# Mutating a nanobody against a Paenibacillus DUF1436 family protein

Target, a DUF1436 family protein from an unclassified Paenibacillus: MNFDFKDVTVYVDKSNDLFFVPHGIWTVHKVTAEVNNIVELRHPYNTEELQSVIEESFKRCYSQEVDNDFPKVTAIEKHLKIKGYKKAIKNKKVVNLHWDEEGYQVTPTTYSDKKGYVHQEGNTFFLGKELNESSLAEALLKAIRLSEN

Starting nanobody (both chains numbered sequentially): QVQLQESGGGLVAAGGSLRLSCAASGNTDNLFFMGWYRQAPGKERELVASILFNGFPIYADSVKGRFTISRDNAKNTVYLAMASLKPEDTAVYYCAAGDADGDYSSIVYPEDIDYWGQGTQVTVSS

Modelled complex:
């Protein structure tokens, strides 16, 4: 299967624990969406650990097709064992990680009860195709600081 | 209650483009997603594209790569940019929104969706 892009949703809680939700294919309804294959990284962590987890989360994008009916709860609700999306995301920031043929992008978001998580498109970090050992980790940390919950 | 107001439908030649808009008003604080659904004559209403309030889109496979859903950061408005239109895209297009209290699966099951617009006709001529 050839994929022209990959997306990872990163939830960040008040303790700075990270939940990386990769995107994949749900084959029953033929849709692309978050899949329940979360990578968790608990604070404290160093840049090398963070970089490694980000790379693993991108590897999980489309790593397998999900041949189940579309879920009744989001991946973050299921992972945290909290019923209700608004409860599961309470006090959490979101950062979007994206990859395509032009390279990696990291986009911070702003949360509001009215609008949800709105991408801060003007604050996107464009990292290009080639990464050094810490490029994604450094961009993610900056994006977390710019994100609002 | 939430009100949805659509605009942008019309007649277009095959290969052409259209942009649909949907503005949400009323008690929008508890919305989970907004999206576009379509119903061709004699067919069931089906998902076209949806955007979760985490900002990430979901697309039906039949429109992936041709249609783009987006959200206006300053307004409670979603757009559907439709390109490379085909005669089989001819349908009434409905804006829809779901509450956070509903099931996530309601995005792919129109019968479970709480709020609907009146619909706008898109006709793609050969």
């Amino acid at each position: 299967m050839n994929f022209d892009f990959k997306d990872v949703t990163v939830y960040v809680d008040k303790s700075n624990d990270l939940f990386f939700v990769p995107h994949g294919i749900w084959t029953v309804h033929k849709v692309t969406a978050e899949v329940n294959n979360i990578v968790e990284l608990r604070h404290p962590y160093n840049t090398e650990e963070l970089q490694s987890v980000i790379e693993e989360s991108f590897k999980r994008c489309y790593s397998q097709e999900v041949d189940n009916d579309f879920p009744k709860v989001t991946a973050i609700e299921k992972h945290l064992k909290i019923k209700g999306y608004k409860k599961a995301i309470k006090n959490k920031k979101v950062v979007n990680l994206h990859w395509d043929e032009e390279g990696y992008q990291v986009t911070p978001t702003t949360y509001s009860d009215k609008k949800g998580y709105v991408h801060q498109e003007g604050n996107t970090f464009f990292l290009g195709k080639e990464l050094n050992e810490s490029s994604l980790a450094e961009a993610l940390l900056k994006a977390i600081r710019l994100s609002e919950n | 209650q939430v009100q949805l107001q659509e605009s942008g439908g019309g007649l277009v030649a095959a290969g052409g483009s259209l942009r649909l808009s949907c503005a949400a008003s009323g008690n929008t604080d508890n919305l989970f997603f907004m999206g576009w659904y379509r119903q061709a004559p004699g067919k069931e209403r089906e998902l076209v594209a949806s955007i979760l309030f985490n900002g990430f889109p979901i697309y039906a496979d039949s429109v992936k790569g041709r249609f783009t859903i987006s959200r206006d950061n300053a307004k409670n408005t979603v757009y559907l940019a439709m390109a490379s239109l085909k005669p089989e895209d001819t349908a009434v297009y409905y804006c829809a929104a779901g509450d956070a209290d509903g099931d996530y699966s309601s995005i792919v099951y129109p019968e479970d969706i709480d709020y609907w617009g009146q619909g706008t006709q898109v006709t793609v001529s050969s």

All structures and binding outcomes here were predicted by computation, and none was measured.

## Pro57 to Arg

The Pro57 to Arg variant behaved as an improved binder in the prediction. In CDR2 of the starting design, the proline had only grazed the target's Thr32. The arginine formed a salt bridge with the target's Glu121, and pairing a long, positive side chain with an available carboxylate probably explained the gain. Elsewhere, the binder's Tyr104 picked up a hydrogen bond to target Glu34, while packing against target Ala33, Asp69 and Val118 was lost. This variant became the template, the best design so far and the base for further mutations.

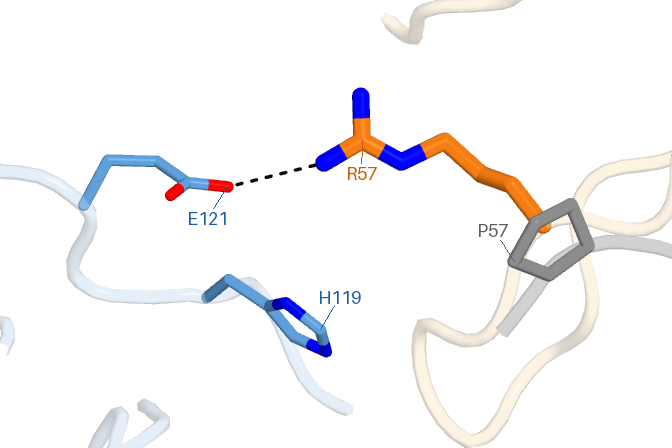
Pro57 to Arg is shown with the target's His119 and Glu121, with the old side chain in gray, the new one in orange and target residues in blue. In every panel, a dashed line is a polar contact in that particular model; a bond that most other predictions lack is treated as absent in the text.

## Asn30 to Asp and Phe53 to Gln

When Asn30 to Asp and Phe53 to Gln were introduced into the template, predicted binding declined sharply, and the nanobody could no longer be placed reliably. Asn30, in CDR1, had merely brushed the target's Lys86. Phe53, in CDR2, had nestled among target Tyr85, Lys86, Ile89, Tyr111, Lys115 and Gly116, with its backbone hydrogen-bonded to that of Tyr117. A polar amide would be a poor substitute for a ring in that partly hydrophobic site, although the pair did not separate the two effects. Both mutations were dropped.

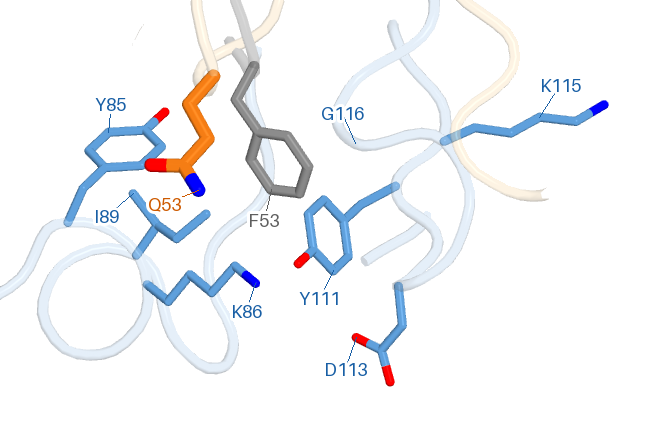
Phe53 to Gln is shown with the target's Tyr85, Lys86, Ile89 and Tyr111.

## Asn54 to Gly

With Asn54 changed to Gly, binding was expected to fall far below that of the template, and no dependable complex emerged. This CDR2 asparagine had made only glancing contacts, with target residues including Tyr11, Tyr85 and Tyr117, so the contacts did not explain so large a loss. Glycine may have loosened the loop in this sequence context. The template kept Asn54.

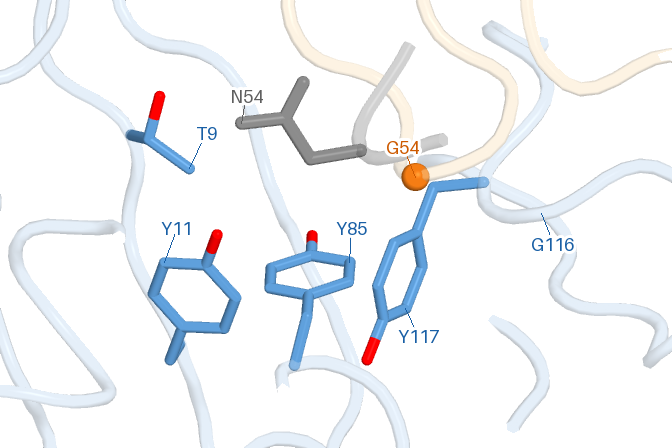
Asn54 to Gly is shown with the target's Thr9, Tyr11, Tyr85 and Tyr117.

## Asp29 to Ala and Val108 to Ser

Assessed together, Asp29 to Ala and Val108 to Ser underperformed the template by a wide predicted margin, leaving the binding mode uncertain. In CDR1, Asp29 had formed a salt bridge with the target's Lys114 and a backbone hydrogen bond to its Lys86. In CDR3, Val108 had rested against target His29 and Phe70. Alanine removed the charge and serine gave up nonpolar surface, so either could have been responsible. Neither was kept.

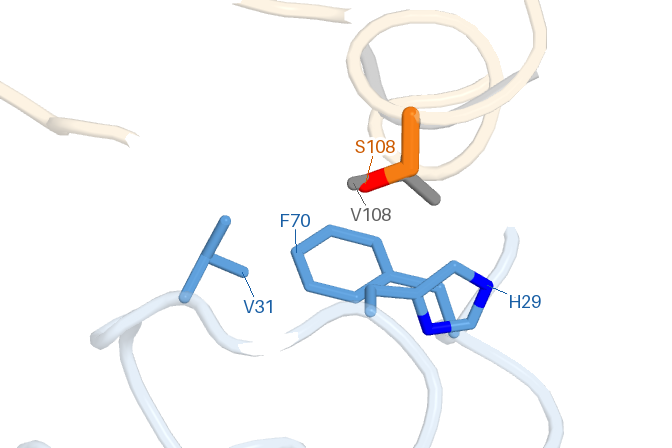
Val108 to Ser, laid onto the template's pose, is shown with the target's His29, Val31 and Phe70.

## Phe56 to His and Tyr104 to Trp

The variant carrying Phe56 to His and Tyr104 to Trp was predicted to be a much weaker binder than the template, with no trustworthy docking. Phe56, in CDR2, had lain against the target's Asp7, His23 and Thr32. Tyr104, in CDR3, had run along the target loop from Phe70 to Thr74, pairing with the Lys72 backbone and hydrogen-bonding to Glu34. The larger indole may not have fitted there, but the histidine could also have contributed. The template was unchanged.

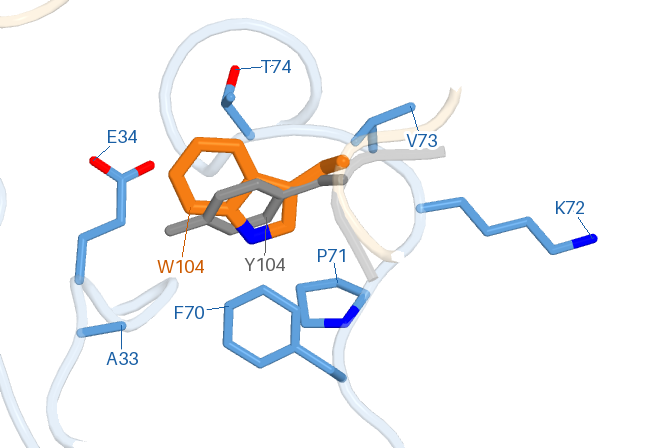
Tyr104 to Trp is shown with the target's Glu34 and its loop from Phe70 to Thr74.

## Phe53 to His

In the modelling, Phe53 to His behaved as a severely compromised binder and found no convincing position on the target. Histidine kept a flat ring, but a smaller and more polar one. Together with the earlier glutamine variant, this suggested that the site lined by target Tyr85, Ile89 and Tyr111 needed hydrophobic bulk. Phe53 stayed.

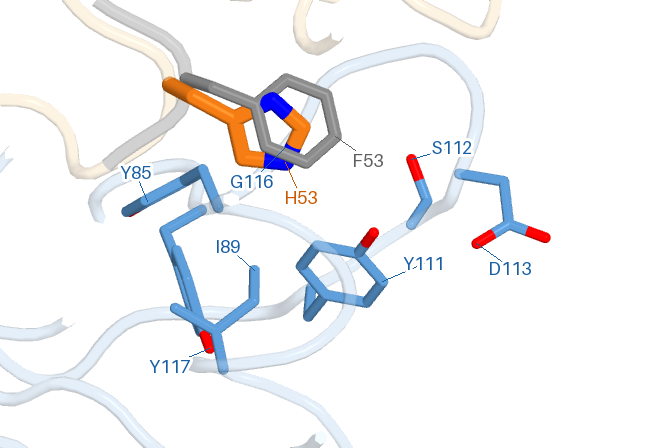
Phe53 to His is shown with the target's Tyr85, Ile89, Tyr111 and Tyr117.

## Gly55 to Leu

When Gly55 to Leu was introduced, computed binding dropped steeply and the interface could not be assigned with confidence. This CDR2 glycine had sat in light contact with the target's Tyr117 and His119. There may have been too little room for leucine, or the loop may have needed backbone angles that glycine adopts most easily. The mutation was discarded.

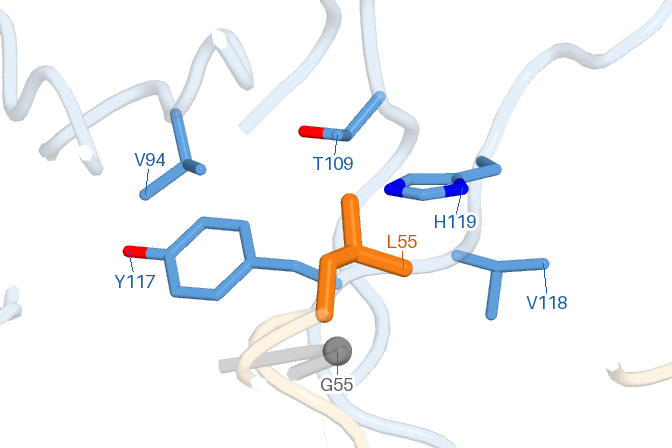
Gly55 to Leu is shown with the target's Val94, Tyr117 and His119.

## Ser105 to Arg

With Ser105 changed to Arg, binding was expected to decrease greatly relative to the template, and the complex was poorly defined. The CDR3 serine had leaned on the target's Phe70 and shared a backbone hydrogen bond with its Pro71. A long, charged side chain may have crowded that close approach or been repelled by the nearby target Lys72. Ser105 was retained.

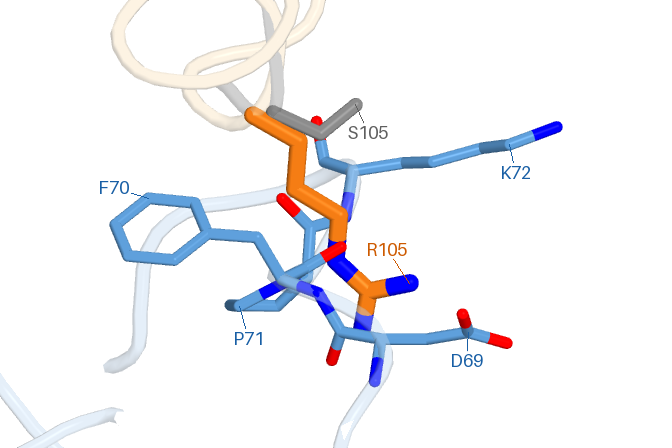
Ser105 to Arg, laid onto the template's pose, is shown with the target's Asp69, Phe70, Pro71 and Lys72.

## Phe56 to Pro

Phe56 to Pro badly underperformed the template in the prediction and gave no credible bound structure. It removed the ring that had met the target's Asp7, His23 and Thr32, and offered no polar group in return. Proline also restricts the backbone and lacks an amide hydrogen, which may have distorted CDR2. It was not carried forward.

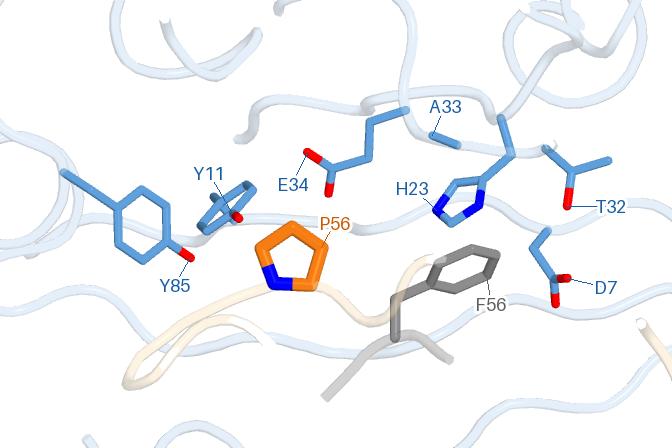
Phe56 to Pro is shown with the target's Asp7, His23, Thr32 and Glu34.

## Phe56 to Ser

The Phe56 to Ser variant was predicted to be a far stronger binder than the template. Where the phenyl ring had simply pressed on a polar surface, serine hydrogen-bonded to the target's His23 and Glu34 and sat snugly against the latter. The binder's Asn54 gained hydrogen bonds to target Glu34 and, through its backbone, Tyr85, and its Ile58 regained contact with target Ala33. In CDR3, Tyr104 let go of target Glu34, and Ser105 of target Phe70.

The ring was therefore dispensable, and the site apparently preferred a small hydrogen-bonding side chain, which neither proline nor the bulkier histidine supplied. This variant became the template.

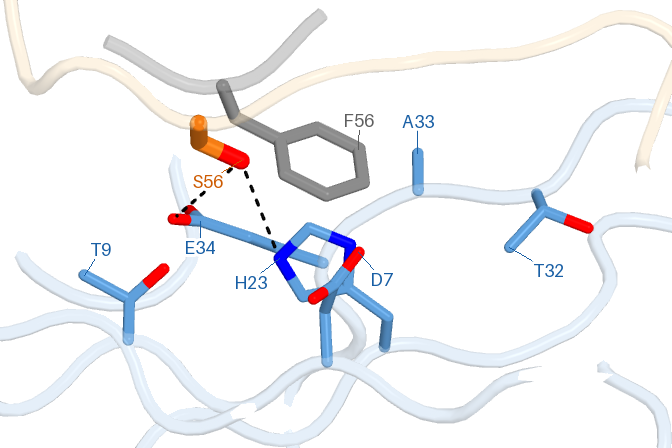
Phe56 to Ser is shown with the target's Asp7, His23, Thr32 and Glu34.

## Asp103 to Glu and Tyr104 to Phe

The variant with Asp103 to Glu and Tyr104 to Phe behaved as a compromised binder in the prediction. Locally, CDR3 looked sound: the longer glutamate turned simple contact with the target's Lys72 into a salt bridge, and phenylalanine kept the tyrosine's loop contacts while also touching target Glu34. In CDR2, however, Asn54 and Ser56 lost their hydrogen bonds to target Glu34, and Ser56 also lost its bond to target His23. That disruption probably outweighed the salt bridge, though it could not be traced to either mutation alone. Both were left behind.

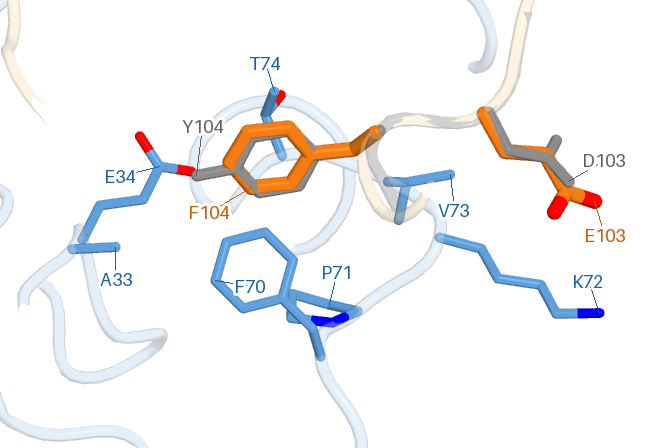
Asp103 to Glu and Tyr104 to Phe are shown with the target's Glu34 and its loop from Phe70 to Thr74.

## Asn54 to Gly and Gly102 to Ala

When Asn54 to Gly and Gly102 to Ala were introduced into the template, predicted binding improved greatly. Glycine at 54 gave up the asparagine's hydrogen bonds to the target's Tyr11 and Glu34 and its packing on Tyr85, but kept the backbone bond to Tyr85. Position 102, in CDR3, had no persistent target contact before or after. The binder's Leu52 now settled against target Tyr85, while in the framework Asp61 hydrogen-bonded to target Thr32 and Arg71 packed against target Lys115. Phe53 lost contact with target Ile89, and Asn73 with target Val118.

Asn54 to Gly alone had been very damaging while position 56 was still phenylalanine, so its effect seemed to depend on context. Ser56 may have anchored the loop enough for glycine to allow a closer fit, or Ala102 may have steadied CDR3. Both mutations entered the template, and neither could be credited alone.

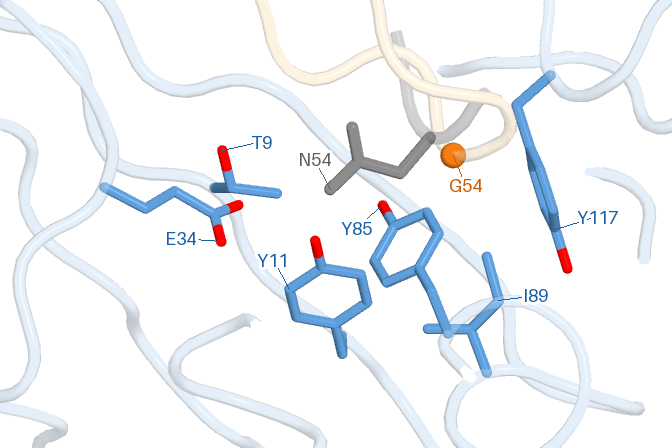
Asn54 to Gly is shown with the target's Tyr11, Glu34, Tyr85 and Ile89.

## Gly55 to Ser and Tyr59 to Ile

With Gly55 changed to Ser and Tyr59 to Ile, binding was expected to decrease relative to the template. Serine replaced the glycine's faint contacts with a hydrogen bond to the target's Tyr85 and packing on its Tyr117. Isoleucine, also in CDR2, preserved the tyrosine's backbone pairing with target Thr32. The binder's Phe53 and Ile58 gained some packing, but its Ser56 lost hold of target Glu34 and its Leu47 left target Val31. As with leucine, a side chain at 55 may have displaced the loop, although Ile59 could have shared the blame. Neither was adopted.

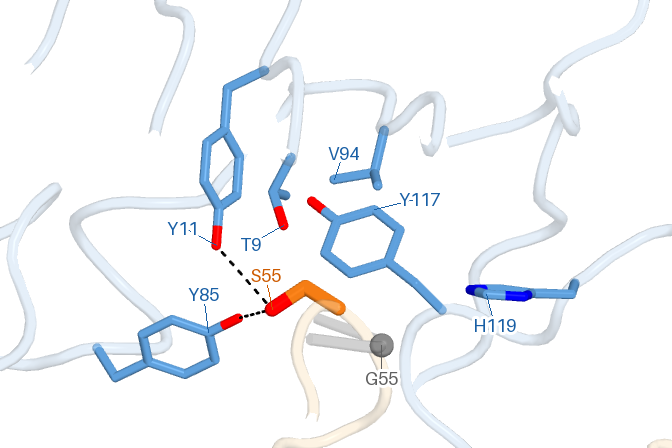
Gly55 to Ser is shown with the target's Tyr85, Tyr117 and His119.

## Phe32 to Leu

Phe32 to Leu performed much like the template in the prediction. The CDR1 phenylalanine had touched the target's Thr74 and Tyr85, whereas leucine reached only Tyr85. Nonpolar contact with that tyrosine was apparently enough. With no clear gain, the template kept Phe32.

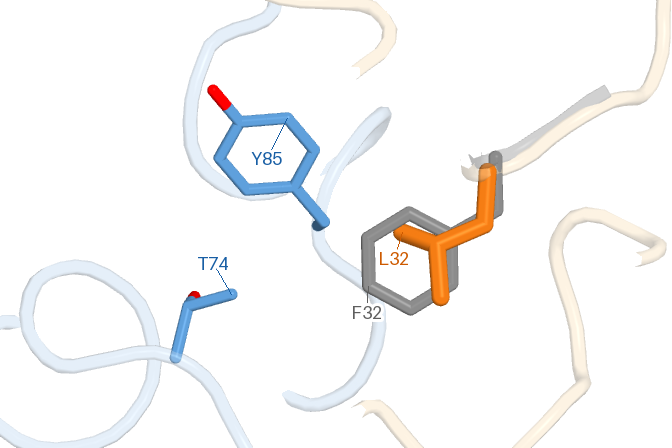
Phe32 to Leu is shown with the target's Thr74 and Tyr85.

## Leu31 to Tyr

The Leu31 to Tyr variant was essentially no different from the template in predicted binding. The CDR1 leucine had only skimmed the target's Lys86, while tyrosine lay against target Lys115 and hydrogen-bonded to its backbone. The binder's Asn73 also gained a hydrogen bond to target Ser112 and contact with Val118. The contacts did not reveal why these additions brought no benefit, and Leu31 remained.

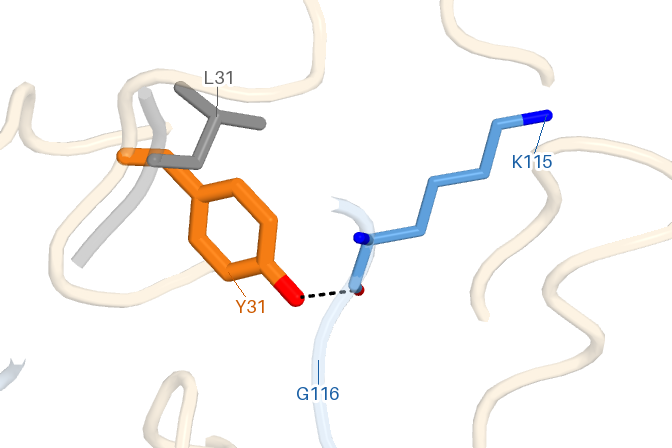
Leu31 to Tyr is shown with the target's Lys115 and Gly116.

## The final design and the target's preferences

The best design carried Asn54 to Gly, Phe56 to Ser, Pro57 to Arg and Gly102 to Ala. It was predicted to bind far better than the starting nanobody, through a confidently modelled interface.

Final sequence: QVQLQESGGGLVAAGGSLRLSCAASGNTDNLFFMGWYRQAPGKERELVASILFGGSRIYADSVKGRFTISRDNAKNTVYLAMASLKPEDTAVYYCAAGDADADYSSIVYPEDIDYWGQGTQVTVSS

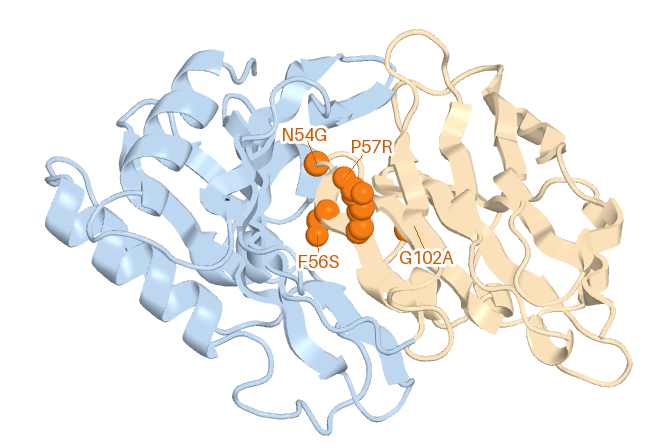
The whole final complex is shown with the target in pale blue, the binder in pale orange and the side chains that differ from the start as orange spheres.

The predictions favored an interface centered on CDR2: a hydrophobic ring at 53 against the target's Tyr85 and Tyr111, glycine at 55, a small hydroxyl at 56 for target Glu34, and arginine at 57 for target His119 and Glu121. Glycine at 54 was favored only in the company of Ser56 and Ala102. In CDR3, they supported keeping Tyr104 and a small Ser105 along the target's Phe70 to Thr74 loop, with Val108 and Tyr109 at target His29, although of these only position 105 was tested alone. Binder Tyr59 and Asp61 added backbone pairing with target Thr32 and Lys30, while CDR1 positions 31 and 32 tolerated the substitutions tried.

The predictions argued against polar residues at 53, proline at 56 and bulky side chains at 55 or 105. They also disfavored variants that gained a salt bridge or hydrogen bond while breaking the link between the binder's Ser56 and the target's Glu34.